# Mutating an antibody against a BlaI/MecI/CopY family regulator

The target is a BlaI/MecI/CopY family transcriptional regulator from Streptomycetaceae: MPSGLATRRRRPGTPGAEVLALLRSTRRALTARELLRSLGDDLAHSTVATVLSRMHDKGVLTRTKQGRSYAYAPVRTPRA

The starting antibody Fv: VH: QVQLQQSAAELARPGASVKMSCKASGYTFTDHGIHWVKQRPGQGLEWIGYIYPGEDRTEYNQNFKDKTTLTADKSSSTAYMQLNSLTSEDSAVYYCARSTRRRGWDYWGQGTLVTVSA VL: DIVLTQSPASLAVSLGQRATISCRASESINTILPGLFNWFQQTPGQPPKLLIYGASNLASGVPARFSGSGSGTDFSLNIHPMEEDDTAMYFCQQGQFGLYTFGGGTKLEIK

Predicted starting complex, target first:
């Protein structure tokens, strides 16, 4: 195993890592508003929206239209 | 040192409104949310809502959305809570608390006692 | 709303012994994100004081005899050894999805 690679489970101040952690612990897809509420009441809405858009573009998240907004979930790995 | 200084106790009649303050010092006011909590004598804690002064963003406990208005004045680093249409059920101590997204609610004001009596 | 059920409602513990307070959530709470599940202490006439954030992290200035554990729906606050200053009300709190609720509280006192 490459023990020389330090991979943190979380990185302070990195909303993307926190978004992913929350989504993986939750059984349902979450909207940007729901994620903002969970990530902290001192984080800008635009920051969350930008992070979600970028993660979706990179193939880390899927999204489903839910009314006028999107709900996001992690890309599922079928092996479970 | 972070400090939240709340306004003095209020004595009010049923049907009136009161507006209390929570003045913050020792940190950048727009970087943190302010939560408000109700505690009736000898009772537990009820979350009322919060305001994030950096975006003037509010969220309310549904039970309080018709009772309360949360505002903030960035120039004075002060958060406000107004209670409307007071009844005896509103007699309580009201706390403000600073939130952090990583370390919980780390600083609390001393509380403002509201007494509603006819 | 996520309901938090604390047990016991009241607890008396001898000096030097272990006090354990439980909090059960009606839904799973994420504990990888800091700040979503917390413990507060409140002495009479004082505001609540943060003890534990993120289920298991000591807040600044809190003695090491306090500890928190748990994940999912089951959480515990542990005090060992029990000291006179620990007589207080204790509340669990969650803020998942930005909608906050508190447990009903546990009164802890010296036996």
């Amino acid at each position: 195993m490459p023990s020389g690679l330090a991979t943190r489970r979380r990185r302070p101040g990195t909303p993307g890592a926190e978004v992913l952690a929350l989504l993986r612990s939750t059984r349902r897809a979450l909207t940007a508003r729901e994620l903002l509420r969970s990530l902290g009441d001192d984080l800008a809405h635009s920051t969350v929206a930008t992070v979600l858009s970028r993660m979706h573009d990179k193939g880390v998240l899927t999204r489903t239209k839910q009314g006028r907004s999107y709900a996001y979930a992690p890309v599922r790995t079928p092996r479970a | 040192q972070v400090q939240l200084q709340q306004s003095a106790a209020e004595l009010a009649r049923p049907g009136a409104s009161v507006k209390m303050s929570c003045k913050a010092s020792g940190y950048t006011f727009t970087d943190h949310g302010i939560h408000w909590v109700k505690q009736r004598p000898g009772q537990g804690l009820e979350w009322i809502g919060y305001i994030y002064p950096g975006e003037d963003r509010t969220e309310y406990n549904q039970n309080f959305k018709d009772k309360t208005t949360l505002t903030a004045d960035k120039s004075s680093s002060t958060a406000y809570m107004q209670l409307n249409s007071l009844t005896s059920e509103d007699s309580a101590v009201y706390y403000c608390a600073r939130s952090t997204r990583r370390r919980g609610w780390d600083y609390w004001g001393q509380g403002t006692l509201v007494t509603v009596s006819a | 709303d996520i309901v938090l059920t604390q047990s016991p409602a009241s607890l008396a513990v001898s000096l030097g012994q272990r006090a354990t307070i439980s909090c059960r959530a009606s839904e799973s709470i994420n504990t990888i994100l800091p700040g979503l599940f917390n413990w507060f202490q409140q002495t009479p006439g004082q505001p609540p004081k943060l003890l534990i954030y993120g289920a298991s992290n000591l807040a600044s200035g809190v003695p090491a005899r306090f500890s928190g554990s748990g994940s999912g729906t089951d959480f515990s606050l542990n005090i060992h050894p029990m000291e006179e200053d620990d007589t207080a009300m204790y509340f669990c709190q969650q803020g998942q999805f930005g909608l906050y609720t508190f447990g009903g509280g546990t009164k802890l006192e010296i036996k």

Numbering runs sequentially along each chain. Antibody residues are marked heavy or light, and unmarked residues belong to the target.

The heavy chain surrounds the acidic loop at Asp41 and Asp42 and forms salt bridges with Glu18, Arg33 and Arg37. The light chain covers the helix bearing Ala21, Leu22 and Ser25 and reaches Leu30 and Ser38. Nothing here is measured: all structures and effects on binding are computed.

## Light P34H

Problem: What happens when a CDR-L1 proline becomes histidine?

Solution: Predicted binding is essentially unchanged. Light Pro34 only grazes Arg10, and histidine finds no lasting partner, so its hydrogen-bonding ability goes unused. The starting design remains the baseline.

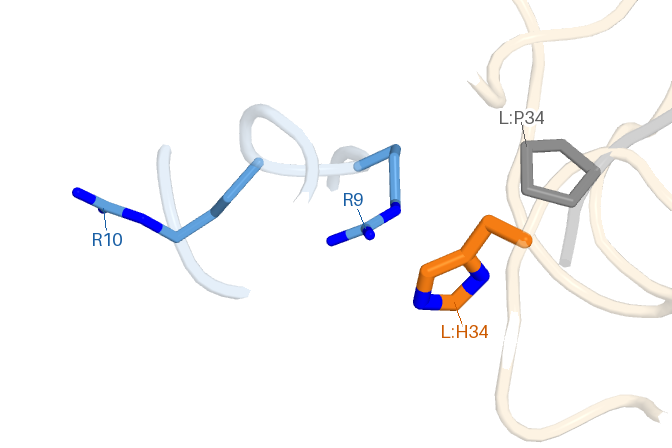
Light P34H near Arg9 and Arg10, with the old side chain gray, the new one orange and target residues blue. These views use one predicted model apiece and draw its polar contacts as dashes; the text follows the consensus of the predictions, so the two can differ.

## Heavy R101Y with light N30K, L33M and Y100E

Problem: How does a mutant spanning CDR-H3, CDR-L1 and CDR-L3 fare?

Solution: Predicted binding is much weaker, and no reliable pose emerges. In the baseline, heavy Arg101 pairs with Glu18, light Asn30 hydrogen-bonds to Ala21 and Ser25, light Leu33 rests against Leu22, and light Tyr100 skims Asp41. Removing a salt bridge and placing an acid near Asp41 could both hurt, but neither is tested alone.

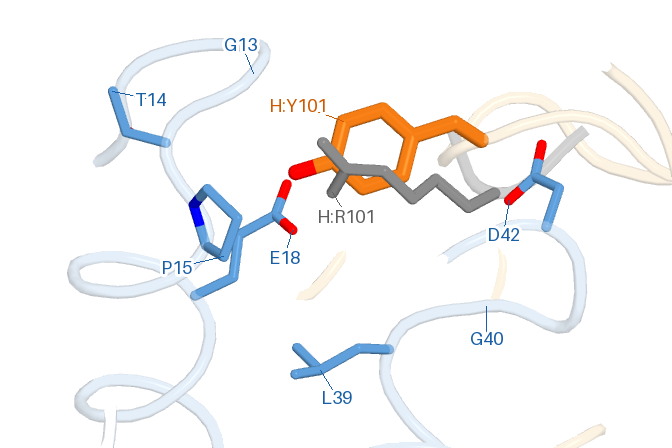
Heavy R101Y, overlaid on the earlier pose, near Glu18, Leu39 and Gly40.

## Heavy R57F

Problem: What follows when a CDR-H2 arginine becomes aromatic?

Solution: The mutation is predicted to destabilize the complex severely, leaving its arrangement uncertain. Heavy Arg57 lies against Leu36 and hydrogen-bonds to the backbone of Asp41 and Leu43. Phenylalanine's ring cannot donate such bonds, which probably explains the loss.

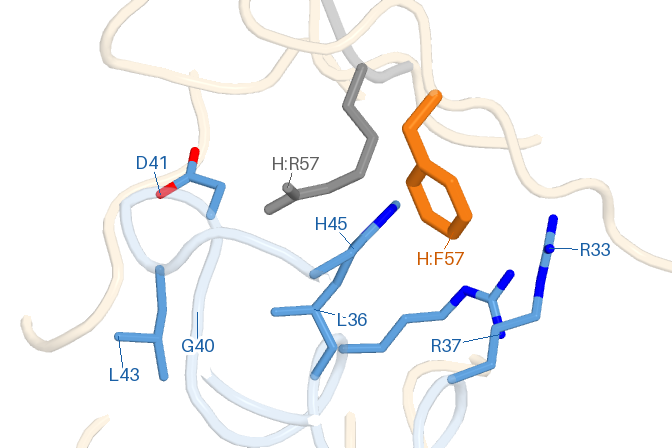
Heavy R57F beside Leu36, Asp41 and Leu43.

## Heavy Y52F with light P34H

Problem: What does removing a CDR-H2 hydroxyl do alongside the CDR-L1 histidine?

Solution: Predicted binding stays about level, so the baseline stands. Heavy Phe52 gives up tyrosine's hydrogen bond to the Asp42 backbone but packs along Asp41 through Ala44. Light His34 merely brushes Arg10. The hydroxyl appears dispensable.

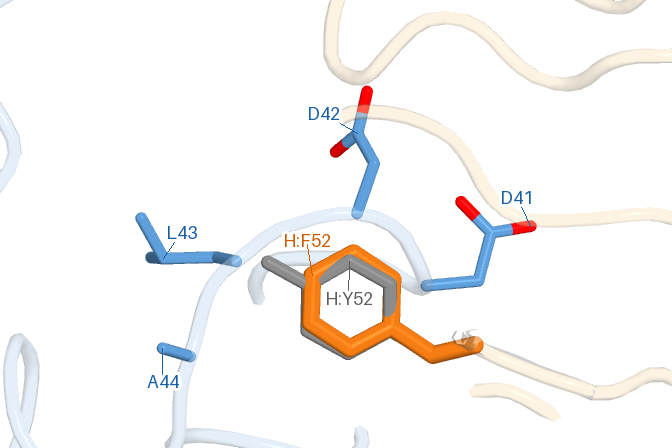
Heavy Y52F along Asp41 to Ala44, with the old binder overlaid on the new pose.

## Heavy H35Y, Y50N and S99Y with light G95W

Problem: How does the antibody respond to three new rings and an asparagine?

Solution: Predicted binding falls sharply, and the mutant cannot be placed with confidence. Heavy His35 and heavy Ser99 originally hydrogen-bond to Asp41, heavy Tyr50 packs against it, and light Gly95 has no stable contact. The larger side chains may crowd the pocket around Asp41.

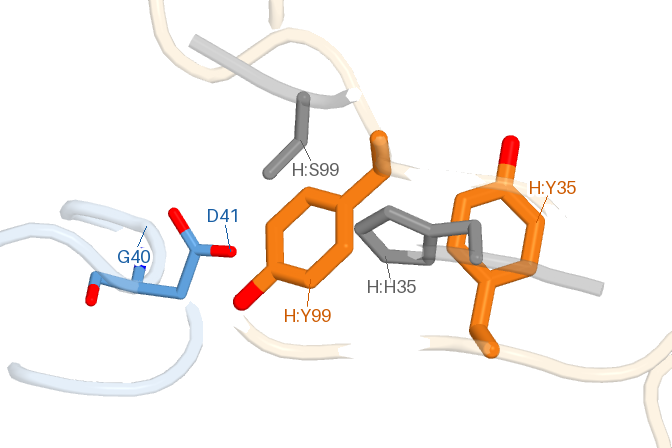
Heavy S99Y and H35Y beside Gly40 and Asp41.

## Heavy Y52D, R57Y and E59G with light F97Y

Problem: What comes of remodelling CDR-H2 while adding a CDR-L3 hydroxyl?

Solution: These mutations are predicted to destabilize the complex greatly, with no dependable pose. They remove heavy Arg57 and the salt bridges from heavy Glu59 to Arg33 and Arg37. They also introduce an acid where heavy Tyr52 meets Asp41 and Asp42, inviting repulsion. The effect of altering light Phe97, which lies on Leu30, cannot be separated.

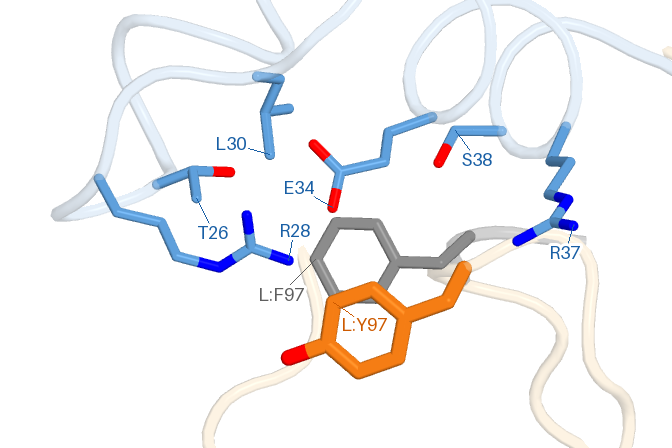
Light F97Y, overlaid on the earlier pose, near Leu30 and Ser38.

## Heavy R57T with light N30L, L36M and F97H

Problem: How does a shorter CDR-H2 residue fare with three light-chain mutations?

Solution: Predicted binding is far weaker, and the pose is unresolved. Threonine probably cannot reach the backbone that heavy Arg57 holds, leucine lacks light Asn30's hydrogen-bonding amide, and histidine is a more polar neighbour for Leu30 than light Phe97. Light Leu36 had only grazed Ser38. Any of these may contribute.

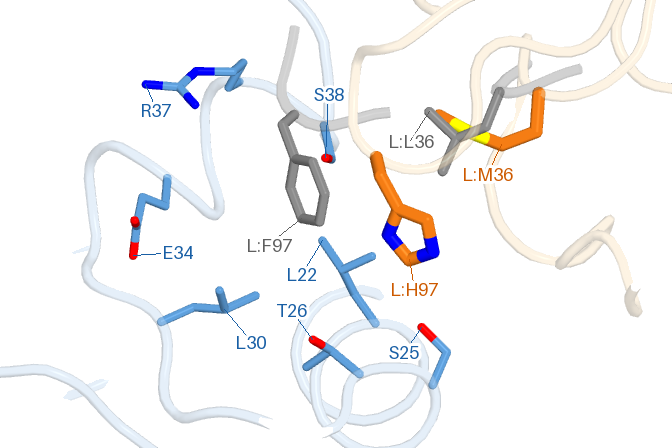
Light F97H and L36M near Leu22, Leu30 and Ser38.

## Heavy G33K, H35R, S99K and R102Q

Problem: What does redistributing positive charge across CDR-H1 and CDR-H3 do?

Solution: Predicted binding is reduced, and no trustworthy pose is found. Heavy Gly33, His35 and Ser99 all border Asp41, while heavy Arg102 meets Pro12 and Glu18. Positive charge should suit an aspartate, but three long side chains may not fit around it.

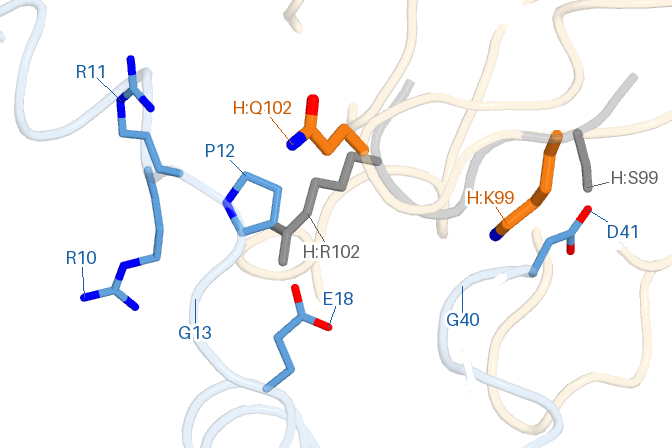
Heavy R102Q and S99K near Pro12, Glu18 and Asp41.

## Heavy Y50N, Y52F and S99V with light P34H

Problem: How do three previously tried mutations behave with a CDR-H3 valine?

Solution: The combination is predicted to stabilize the complex, and all four mutations enter the baseline. Heavy Asn50 hydrogen-bonds to Asp41 where tyrosine only packed, while heavy Val99 loses serine's bond to it. Heavy Phe52 rests on Asp41 and Asp42. Light His34 now bonds to the backbone of Arg10 and Arg11 and packs against Pro12, although heavy Arg102 loses its bridge to Glu18. Since light P34H was neutral alone and with heavy Y52F, the gain seems to need one or both of the other mutations.

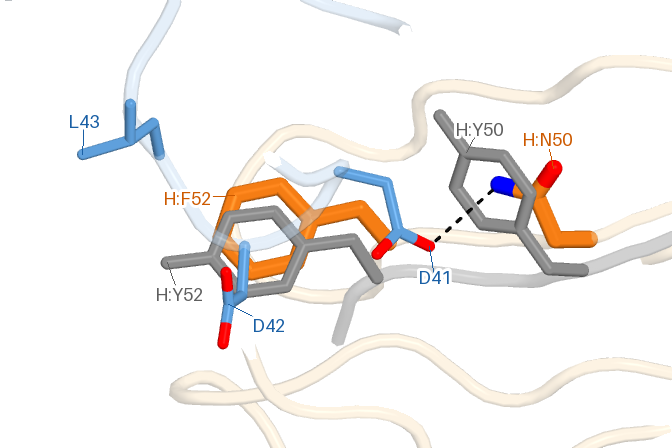
Heavy Y52F and Y50N beside Asp41, Asp42 and Leu43.

## Heavy G33S and R102D

Problem: What results from a CDR-H1 serine and a CDR-H3 charge reversal?

Solution: Predicted binding is stronger, and both mutations are kept. Heavy Ser33 adds a hydrogen bond to Asp41 that glycine's missing side chain could not supply. Heavy Asp102 largely gives up arginine's packing on Pro12, but its charge may suit the nearby Arg9 to Arg11 stretch. Light Leu33 and light Leu36 also settle onto Ser38. Neither mutation can be credited alone.

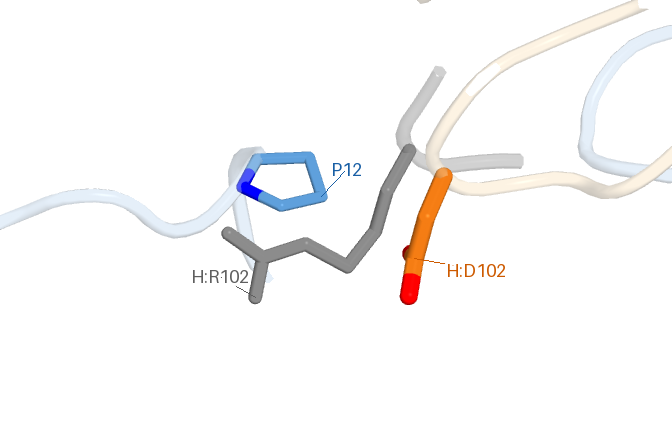
Heavy R102D near Pro12.

## Light L99D

Problem: What happens when a CDR-L3 leucine becomes acidic?

Solution: Predicted binding is improved, making this mutant the baseline. Neither side chain steadily touches the target, so direct contacts do not explain the gain. Elsewhere, heavy Asn50 gains a bond to Arg37, light Phe97 reaches Leu22, and heavy Ser33 trades its Asp41 bond for packing. Distant attraction to this arginine-rich target is one possible cause.

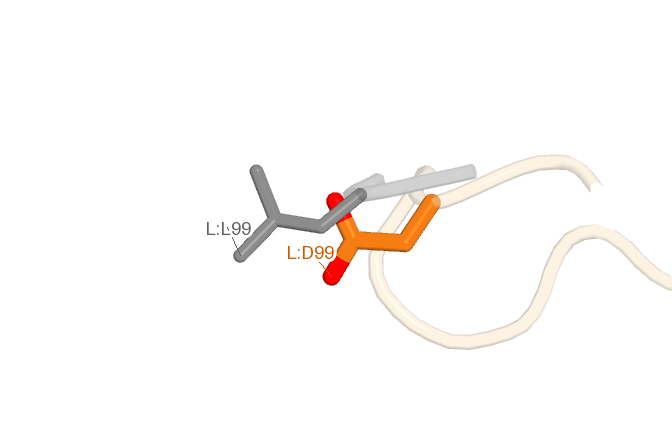
Light L99D, with no target residue close enough to draw.

## Heavy E59F

Problem: How does phenylalanine compare with a CDR-H2 glutamate?

Solution: Predicted binding is about the same, and the baseline holds. The salt bridges to Arg33 and Arg37 disappear, but the ring packs against both, plus Leu36 and Asp41. Aromatic faces pair well with arginine, which may offset the lost charge.

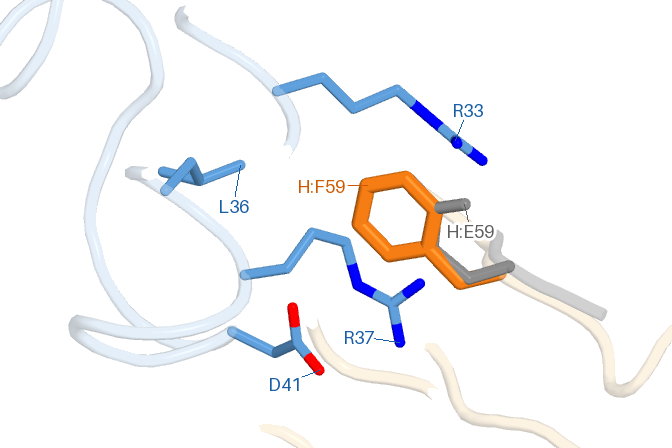
Heavy E59F among Arg33, Leu36, Arg37 and Asp41.

## Heavy T100Q

Problem: What does a longer polar residue do in CDR-H3?

Solution: The mutation is predicted to destabilize the complex and is dropped. Both side chains just skim Asp42, but the neighbours change. Heavy Arg101 loses its baseline contacts with Pro12 and Gly13, while heavy Asp102 leaves a salt bridge with Arg9 and approaches the like-charged Glu18. Threonine may help shape the loop.

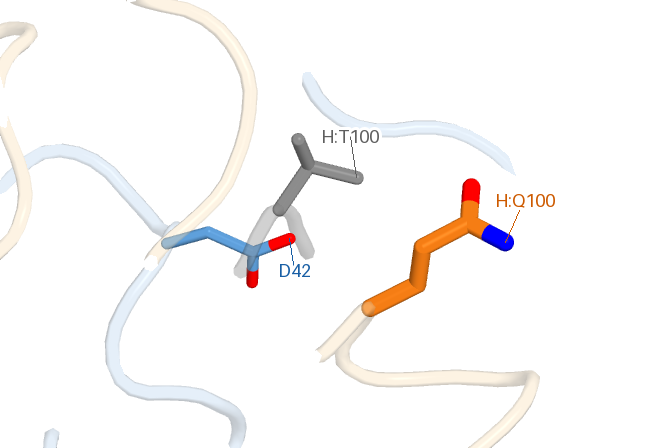
Heavy T100Q near Asp42.

## Heavy F52L with light F97I

Problem: How do aliphatic residues compare with rings in CDR-H2 and CDR-L3?

Solution: Predicted binding is greatly reduced, with no convincing pose. In the baseline, heavy Phe52 covers Asp42 and light Phe97 spans Leu22 and Leu30. Smaller, branched side chains may fill these spaces poorly, though either mutation could be responsible.

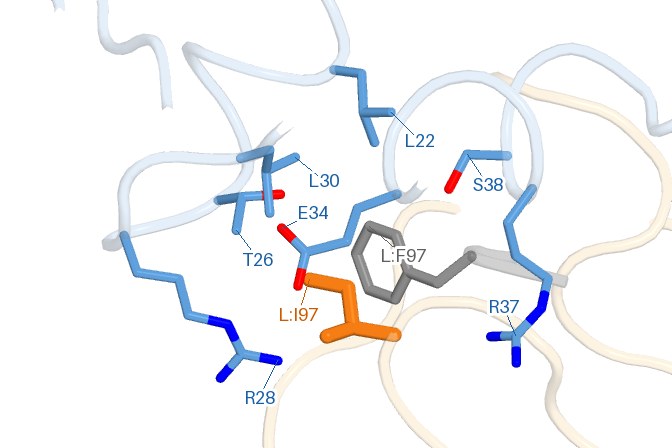
Light F97I near Leu22, Leu30 and Ser38.

## Heavy R101Y and D102F with light H34G and F97L

Problem: What happens when CDR-H3 gains rings and the light chain loses them?

Solution: A large drop in binding is predicted, and the pose becomes unreliable. The mutant removes heavy Arg101's bridge to Glu18 and bonds to the Gly13 and Leu39 backbone, along with heavy Asp102's bridge to Arg9. Light His34's packing on Arg10 through Pro12 goes too, as does light Phe97's ring. These losses probably compound.

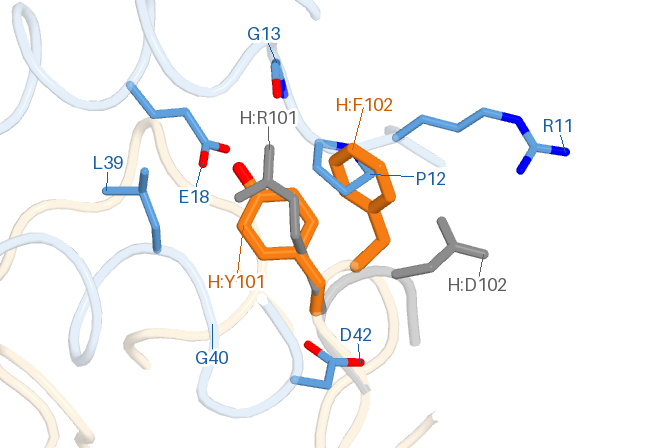
Heavy R101Y and D102F, overlaid on the earlier pose, near Pro12, Gly13 and Glu18.

## Heavy E59Y

Problem: How does tyrosine compare with the CDR-H2 glutamate?

Solution: Predicted binding is effectively unchanged, so glutamate stays. As with phenylalanine, the ring lies against Arg33, Arg37 and Asp41, apparently compensating for the salt bridges. Its hydroxyl brings no evident benefit.

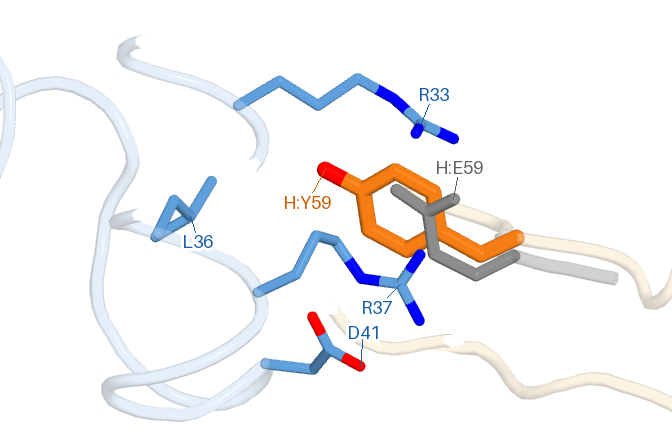
Heavy E59Y beside Arg33, Arg37 and Asp41.

## Heavy E59L

Problem: What does leucine do at the same position?

Solution: Predicted binding is much weaker. Heavy Leu59 touches only Arg37, which loses its hydrogen bonds to heavy Asn50 and light Gly98. Leucine offers neither a negative charge nor a broad ring, and the arginine pair seems to need one of them.

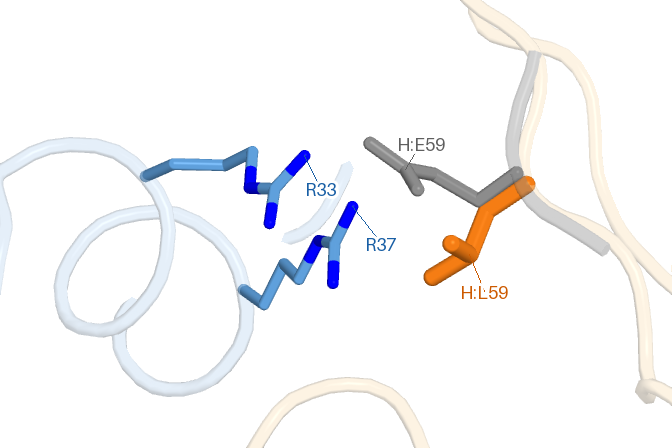
Heavy E59L beside Arg33 and Arg37.

## The resulting design

The best design carries heavy G33S, Y50N, Y52F, S99V and R102D with light P34H and L99D. Its interface is modelled with confidence, and its predicted binding is far stronger than the starting design's.

Its sequence: VH: QVQLQQSAAELARPGASVKMSCKASGYTFTDHSIHWVKQRPGQGLEWIGNIFPGEDRTEYNQNFKDKTTLTADKSSSTAYMQLNSLTSEDSAVYYCARVTRDRGWDYWGQGTLVTVSA VL: DIVLTQSPASLAVSLGQRATISCRASESINTILHGLFNWFQQTPGQPPKLLIYGASNLASGVPARFSGSGSGTDFSLNIHPMEEDDTAMYFCQQGQFGDYTFGGGTKLEIK

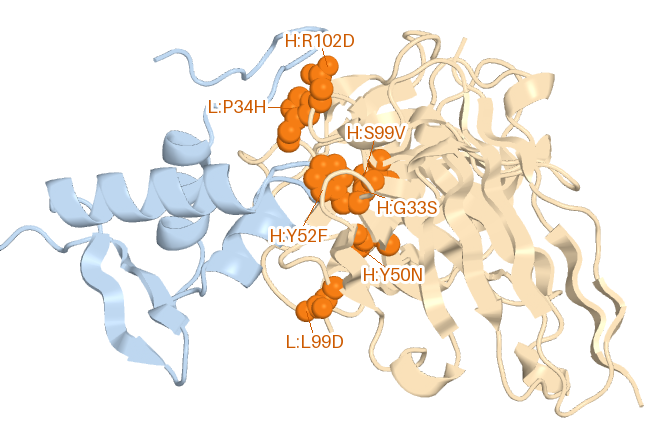
The final complex, with the target pale blue, the binder pale orange and mutated side chains as orange spheres.

## What this target wants

Around Asp41, the predictions favor hydrogen-bond donors, supplied by heavy His35 and light Tyr100, with compact neighbours at heavy 33, 50 and 99. They favor arginine at heavy 57 to hold that loop's backbone, and glutamate or an aromatic ring at heavy 59 facing Arg33 and Arg37.

Evidence from combined mutations, which is less certain, supports heavy Arg101 against Glu18, an aromatic at heavy 52 over Asp42, light Phe97 on Leu22 and Leu30, and light Asn30 beside Ser25. Light His34 and heavy Asp102 suit the Arg9 to Pro12 stretch in the final model. Away from direct contact, aspartate is favored at light 99 and threonine over glutamine at heavy 100.

The predictions argue against replacing heavy Arg57, putting leucine at heavy 59, or crowding Asp41 with several large side chains, even oppositely charged ones.